Reading an antibody interface, edit by edit

The starting design is an antibody Fv that sits across helices and neighboring loops of its target, a thiamine-binding protein domain-containing protein.

Starting design: VH: QVQLVQSGAEVKKPGSSVKVSCKASGYTFTDYDISWVRQAPGQGLEWIGGIDPEKDEANYNAKFQGRVTITVDKSTTTAYMELSSLRSEDTAVYFCARTVEIHRTYLFNVWGQGTTVTVSS VL: DIQMTQSPSSLSASVGDRVTITCKASQSIGKAVAWYQQKPGKAPKFLIMADGLRFMGVPDRFSGSGSGTDFTLTISSLQPEDFATYFCQQGYSYPLTFGQGTKLEIK

Target: MVIADIAVMPLRPYKGEEEMYKVVDACIAEIEKSGLKCEIGAMSTTVEGDFDEVFELLKKVHKIPFNLGCERVITVARVDEKAGGLTIDEKLRNHR

Folding the sequences together gives this model.
């Protein structure tokens, strides 16, 4: 089990802010469809899952804006892996 | 650039078969399904079937089950649709299209140029 | 199978008009509808989804809405390049199915 936070930032073509939020919402919908435990934040969405599942999900969400015709996308991901596994609840146990 | 390029027009007699090719480029071929959709003259669009190129698993509209075979060649990134026992009603333009899922919706974001198949009775 | 019933089958309108094309699904499909534009001799082009998500480059005058069984494509101010045939398509479950099309002609 690894934890990742994922932020997808479509850059092209030029669009208004509202349209870009809809593209990002489509990426979040893909994360939710994955069945992985996730927490939607203001700056990113945190997921928890098997290493290969998380990286397959990352590939899929990065491509969604391209499948909608975007020409350039920045995706930022931070991956936290502990030998033996790590969960969101374990990482946050002192704050819950 | 994602692109689907289809084979050329075909003229066929009733009872024969046709095989249409669809060469994909500009993306990882095994990441997305290829669907086949046809349009008879002056008519609407009809989904024939599709294929998952990673699993090599096709699914078909029941209307065409038994007459259609959809295959892929991963080495050439090409999908094929073969329709047998042709009838005059099979005269149509045949499109391949890349199937994607966006916001829980399967849709066709890239289309081939179409292949006209004419069946003369 | 999920049937998509599109209306009207044809429509005459003038440049500048607002037009509405509707599509009805035979069962509830959430928002799982895509709309396509097709010009004569060309492949269909993906336009917009029922949740309002447009393919990049599709003008703002195109809007999509609806949920459940009833879906609408609206063109707020027709332009000469908008005269084409429009199809709805359900993407909820296989087999994927299309409405019969709406031909939009210049009046």
């Amino acid at each position: 089990m690894v934890i990742a936070d994922i932020a997808v930032m479509p850059l092209r073509p030029y669009k208004g802010e509202e349209e870009m939020y809809k593209v990002v919402d489509a990426c979040i919908a893909e994360i939710e469809k994955s069945g992985l435990k996730c927490e939607i934040g203001a700056m990113s969405t945190t997921v928890e899952g098997d290493f290969d599942e998380v990286f397959e999900l990352l590939k899929k969400v990065h491509k969604i804006p391209f499948n909608l015709g975007c020409e350039r996308v920045i995706t930022v991901a931070r991956v936290d892996e502990k030998a033996g596994g790590l969960t969101i609840d374990e990482k946050l146990r002192n704050h819950r | 650039q994602v692109q689907l390029v289809q084979s050329g027009a075909e003229v066929k007699k009733p009872g024969s078969s046709v095989k249409v090719s669809c060469k994909a480029s500009g993306y990882t071929f095994t990441d997305y399904d290829i669907s086949w959709v046809r349009q008879a003259p002056g008519q609407g669009l009809e989904w024939i079937g599709g294929i998952d190129p990673e699993k090599d698993e096709a699914n078909y509209n029941a209307k065409f089950q038994g007459r259609v075979t959809i295959t892929v060649d991963k080495s050439t990134t090409t999908a094929y649709m073969e329709l047998s026992s042709l009838r005059s009603e099979d005269t149509a333009v045949y499109f391949c299209a890349r199937t994607v899922e966006i916001h829980r919706t399967y849709l066709f974001n890239v289309w081939g140029q179409g292949t006209t198949v004419t069946v003369s009775s | 199978d999920i049937q998509m019933t599109q209306s009207p089958s044809s429509l005459s309108a003038s440049v500048g008009d607002r037009v509405t094309i509707t599509c009805k699904a035979s069962q509830s499909i959430g928002k799982a509808v895509a709309w396509y534009q097709q010009k004569p001799g060309k492949a269909p082009k993906f336009l917009i989804m029922a949740d309002g998500l447009r393919f990049m480059g599709v003008p703002d005058r195109f809007s999509g809405s609806g949920s459940g069984t009833d879906f609408t494509l609206t063109i707020s101010s027709l332009q000469p390049e908008d005269f084409a045939t429009y199809f709805c398509q359900q993407g909820y479950s296989y087999p994927l199915t299309f409405g019969q099309g709406t031909k939009l002609e210049i009046k």

All structures and binding outcomes here are computed, and none is measured. Binder residues are marked heavy or light and numbered sequentially along each chain.

In CDR-H3, heavy R98, V100, I102 and N109 gather around target N67, joined by heavy Y32 from CDR-H1. Heavy H103 rests on target A26 and A29, while heavy D31 and E101 form salt bridges with target K59 and K33, respectively. In CDR-L2, light L53, F55 and M56 lie against target L68, and light R54 pairs with target E19. Each round edits the baseline, meaning the best design so far, and is compared with it.

1. Is heavy H103->V, in CDR-H3, predicted to be better, worse or a tie? A tie. Valine keeps the histidine's packing on target A26 and A29, reaches target K33 and makes a backbone hydrogen bond to target E30. Nearby, heavy E101 trades target K33 for K60, and heavy R98 loses its hydrogen bond to target N67. The gains and losses may cancel, and the histidine ring seems dispensable. The baseline keeps heavy H103.

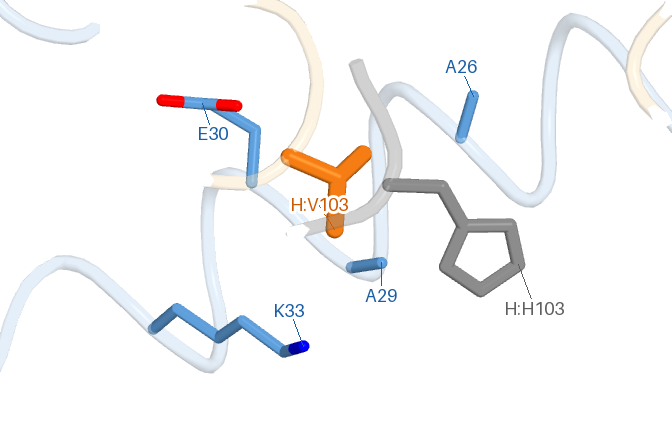
Heavy H103->V beside target A26, A29, E30 and K33, with the old side chain gray, the new one orange and target residues blue. Throughout, dashed lines are the polar contacts of just the one model drawn; some don't hold up in repeat predictions, and the text doesn't count them.

2. Suppose you need a binder at least as good as the baseline. Does heavy N109->T clear that bar? No, it is predicted to fall short. This CDR-H3 asparagine hydrogen-bonds to the backbone of target N67, whereas threonine only grazes that residue. Heavy R104 also loses its packing on target K33. Threonine is polar too, but its shorter, branched side chain probably cannot span the gap. The edit is dropped.

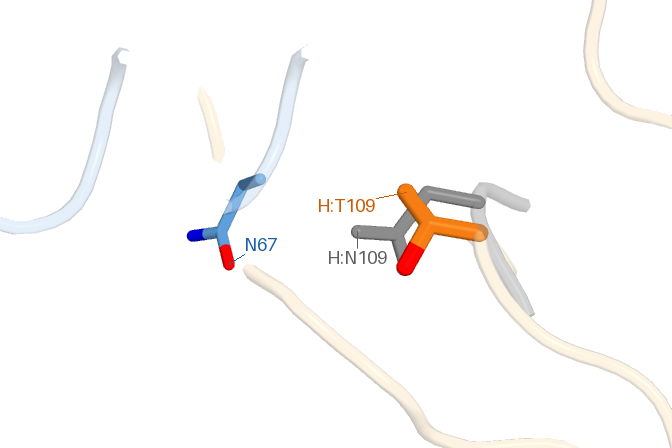
Heavy N109->T beside target N67.

3. Will light G52->W let the binder engage the target more strongly? No, the prediction is weaker binding. The CDR-L2 glycine just brushes target K22, and the tryptophan variant has no reliable pose from which to read contacts. A large ring may not fit here, or the loop may need a backbone shape that glycine adopts most easily. Glycine stays.

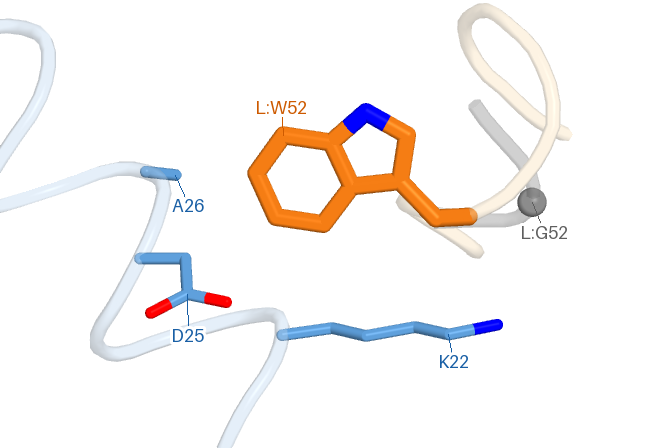
Light G52->W laid onto the earlier design's pose, with target K22, D25 and A26.

4. Would heavy E101->D make the binder worse or better at binding the target? Neither, as computed. This CDR-H3 glutamate packs against target K33 and forms a salt bridge with it, and the shorter aspartate does both with target K60 instead. Heavy D31 likewise switches from target K59 to K63. With several lysines nearby, an acid of either length can apparently find a partner. The baseline is unchanged.

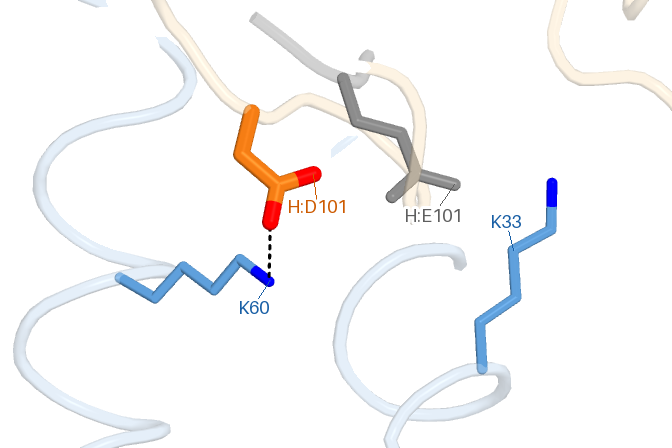
Heavy E101->D with target K33 and K60.

5. Which prediction fits light M56->S: better, worse or tie? Worse, by a wide margin. The CDR-L2 methionine lies against target L68 and the target loop residues P13, K15, G69 and C70, and its backbone hydrogen-bonds to that of L68. The serine variant cannot be placed with confidence. Serine could in principle keep the backbone bond, so the likely loss is the long, flexible, nonpolar side chain that fills this patch. Methionine is retained.

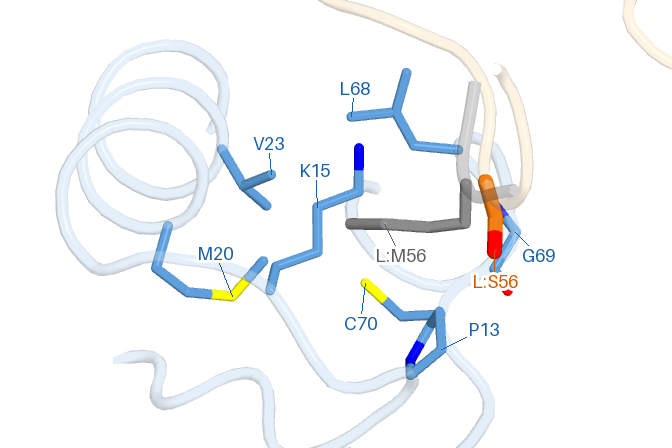
Light M56->S laid onto the earlier design's pose, with target P13, K15, M20, V23, L68, G69 and C70.

6. Does light F55->V give a binder at least as good as the baseline? Yes, it is predicted to match it. The CDR-L2 phenylalanine covers target L68 and G69, while valine hardly reaches L68. The binder shifts, heavy H103 gains hydrogen bonds with target A26 and E30, and heavy E101 moves from target K33 to K60. These adjustments may make up for the lost ring. The tie leaves phenylalanine in place.

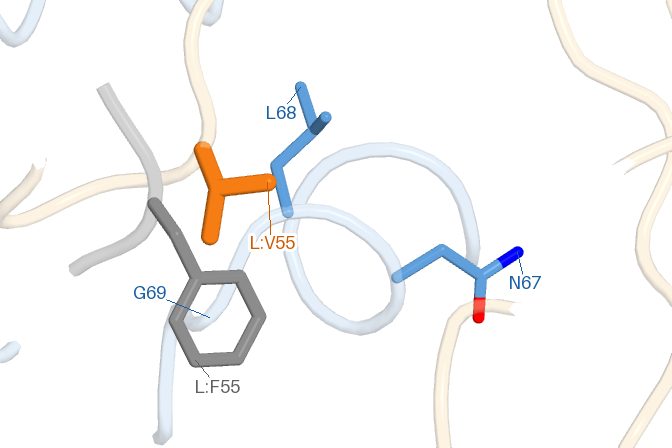
Light F55->V with target N67, L68 and G69.

7. Will heavy I102->F strengthen the binder's hold on the target? No, the modelled hold weakens. Isoleucine at this CDR-H3 position contacts target N67 and L68, and phenylalanine adds target I64. However, heavy E101 and R104 lose their packing on target K33, and heavy H103 comes away from target A29. The ring appears to gain its contact at the expense of its neighbors, so isoleucine stays.

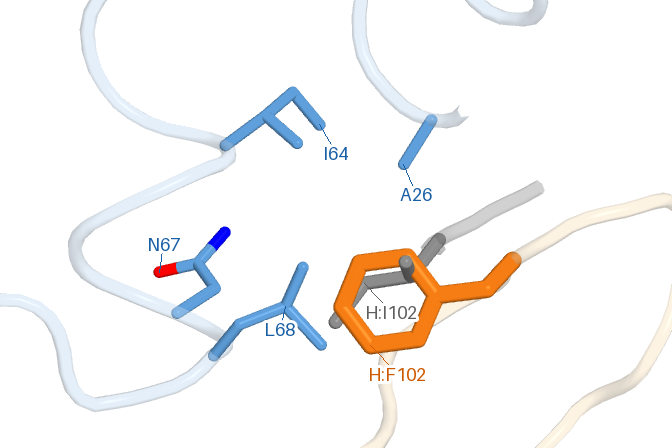
Heavy I102->F with target A26, I64, N67 and L68.

8. Hypothetically, would heavy I102->Y make binding worse or better? Far worse, in the prediction. No dependable pose emerges to show what replaces the isoleucine's packing on target N67 and L68. Both aromatic residues tried here do poorly, which suggests limited room, and tyrosine may pay a further price for burying a hydroxyl without a partner. The baseline holds.

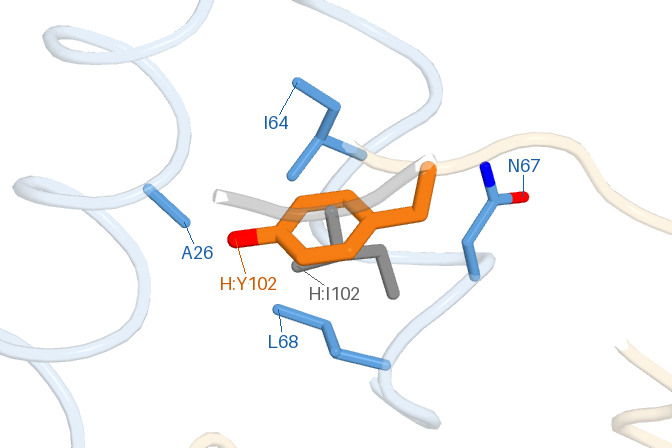
Heavy I102->Y with target A26, I64, N67 and L68.

9. How should light G52->Y be tagged: better, worse or tie? Worse, with a large predicted loss. Glycine has only a glancing contact with target K22 to give up, and the tyrosine variant has no trustworthy pose. As with tryptophan, crowding or a distorted CDR-L2 is plausible, though the contacts do not explain why the smaller ring costs more. The edit is set aside.

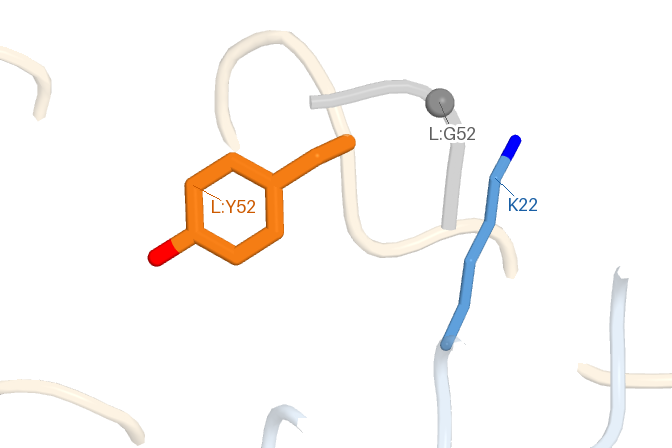
Light G52->Y beside target K22.

10. If the bar is to equal the baseline, does light L53->V clear it? Yes, and it is predicted to surpass it. The CDR-L2 leucine touches target K22, V23 and L68. With valine the binder shifts, and this position meets target A26 and L68. Heavy I102 gains target I64, heavy H103 hydrogen-bonds to the backbone of target A26, and heavy D31 moves from target K59 to K63. Target N67 loses packing from heavy Y32 and a hydrogen bond from heavy R98. The shorter side chain may let both chains settle more favorably against the helices. This variant becomes the baseline.

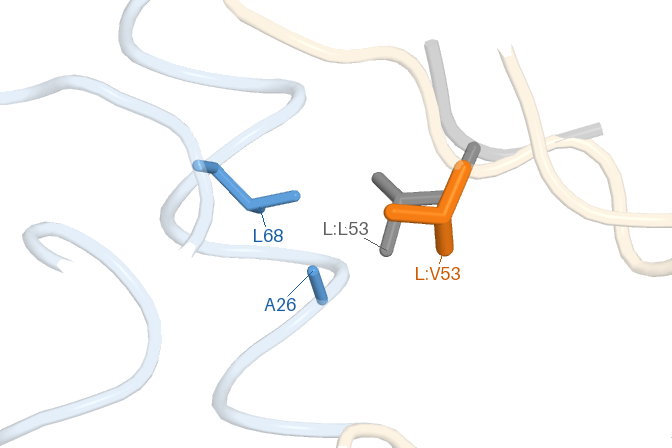
Light L53->V with target A26 and L68, the old binder laid onto the new pose.

11. Will heavy V100->Q help the binder engage more strongly? No, computed binding is much weaker. Valine and glutamine both pack against target N67 from this CDR-H3 position, and heavy N109 even gains packing there, so the contacts do not account for the drop. One possibility is that a longer, polar side chain is costly to bury in such a crowded spot. The edit is not kept.

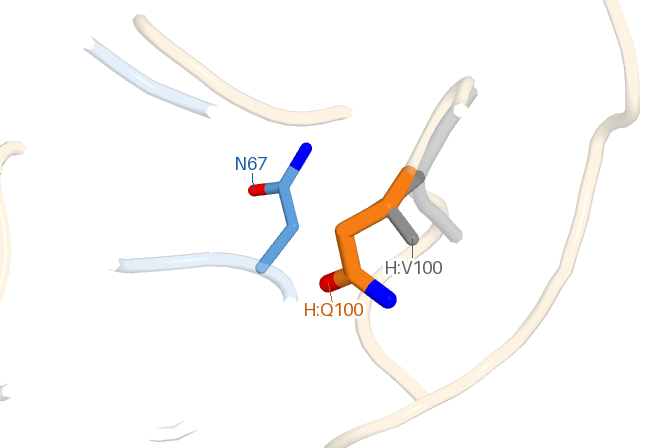
Heavy V100->Q beside target N67.

12. Would light D51->P leave the binder worse off or better? It is predicted to be much worse off. The CDR-L2 aspartate only skims target K33, and the proline variant's pose is uncertain. Proline restricts the backbone and removes a negative charge near a lysine. Either effect could matter, and this edit cannot separate them. Aspartate remains.

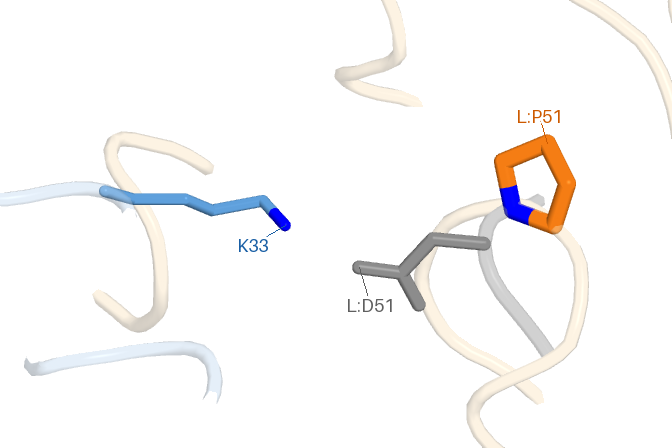
Light D51->P laid onto the earlier design's pose, with target K33.

13. Better, worse or tie: where does heavy E101->R fall? Worse, and heavily so in the prediction. In the current baseline this glutamate makes only faint contact with target K60, I64 and N67, and the arginine variant finds no convincing pose. Since aspartate is tolerated in round 4, repulsion from the target's lysines is a reasonable inference, although arginine's bulk may contribute. The baseline keeps its glutamate.

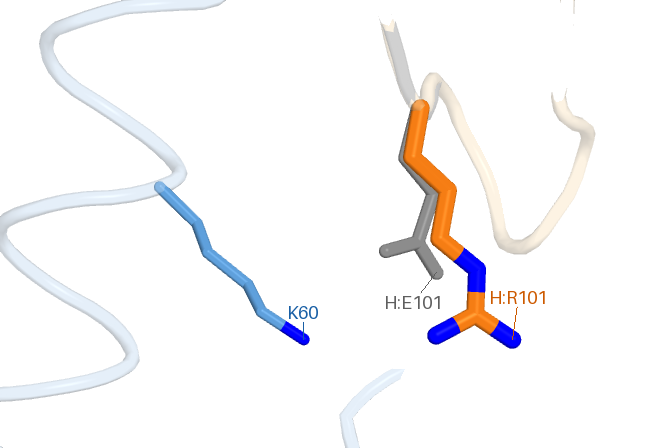
Heavy E101->R laid onto the earlier design's pose, with target K60.

14. You again need a binder no worse than the baseline. Does light K31->E qualify? Yes, and its predicted binding is better. The CDR-L1 lysine has no lasting contact with the target, whereas glutamate forms a salt bridge with target K33. No other contacts change, so the gain probably comes from offering that lysine an opposite charge. The baseline now carries light L53->V + light K31->E.

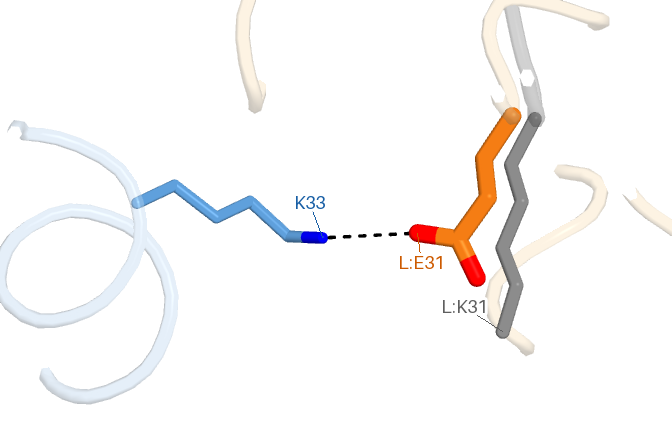
Light K31->E beside target K33.

15. Will heavy V100->A let the binder engage the target more strongly? Yes, stronger binding is predicted. Alanine keeps the valine's contact with target N67. Heavy Y32 regains its packing on that asparagine, heavy E101 adds a backbone hydrogen bond to it, and heavy D31 packs against target K63. Taken with the glutamine result, this suggests that a small side chain lets its neighbors close in. The edit is carried forward.

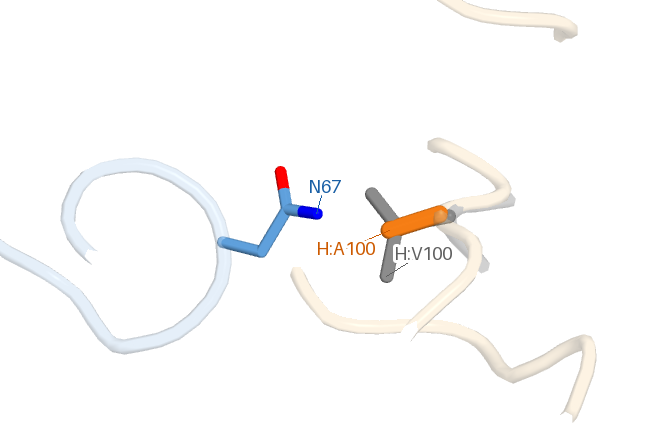
Heavy V100->A beside target N67.

The best design overall is light L53->V + light K31->E + heavy V100->A. It is predicted to bind far better than the start, and its interface is modelled with confidence.

Final design: VH: QVQLVQSGAEVKKPGSSVKVSCKASGYTFTDYDISWVRQAPGQGLEWIGGIDPEKDEANYNAKFQGRVTITVDKSTTTAYMELSSLRSEDTAVYFCARTAEIHRTYLFNVWGQGTTVTVSS VL: DIQMTQSPSSLSASVGDRVTITCKASQSIGEAVAWYQQKPGKAPKFLIMADGVRFMGVPDRFSGSGSGTDFTLTISSLQPEDFATYFCQQGYSYPLTFGQGTKLEIK

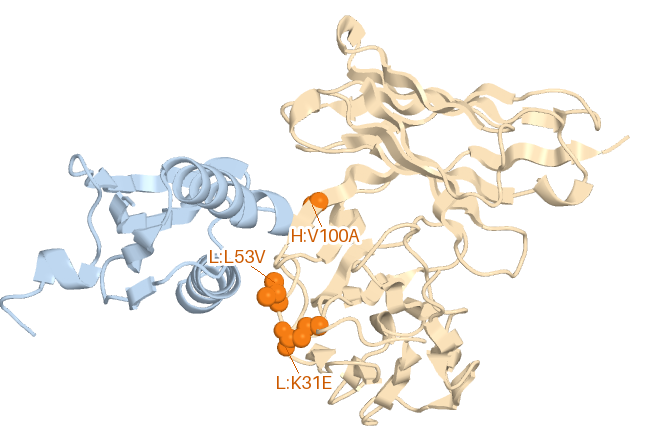
The whole final complex, with the target pale blue, the binder pale orange and the side chains that differ from the start as orange spheres.

The predictions favor a binder built around target N67 and L68 and the adjoining loops. Heavy Y32 and N109 supply hydrogen bonds to target N67, heavy I102 supplies aliphatic packing, and light M56 lays a long nonpolar side chain against the loop patch. Smaller nonpolar residues do better at two nearby positions, alanine at heavy 100 and valine at light 53. Around this center, acids suit the target's lysines: light E31 pairs with target K33, heavy E101 with target K60, and heavy D31 with target K63. Heavy 103 and light 55 look more forgiving, since each accepts valine in the starting design.

The predictions disfavor aromatic rings at light 52 or heavy 102, proline at light 51, glutamine at heavy 100 and arginine at heavy 101. They also disfavor shortening a side chain whose reach appears to matter, as with serine at light 56 or threonine at heavy 109.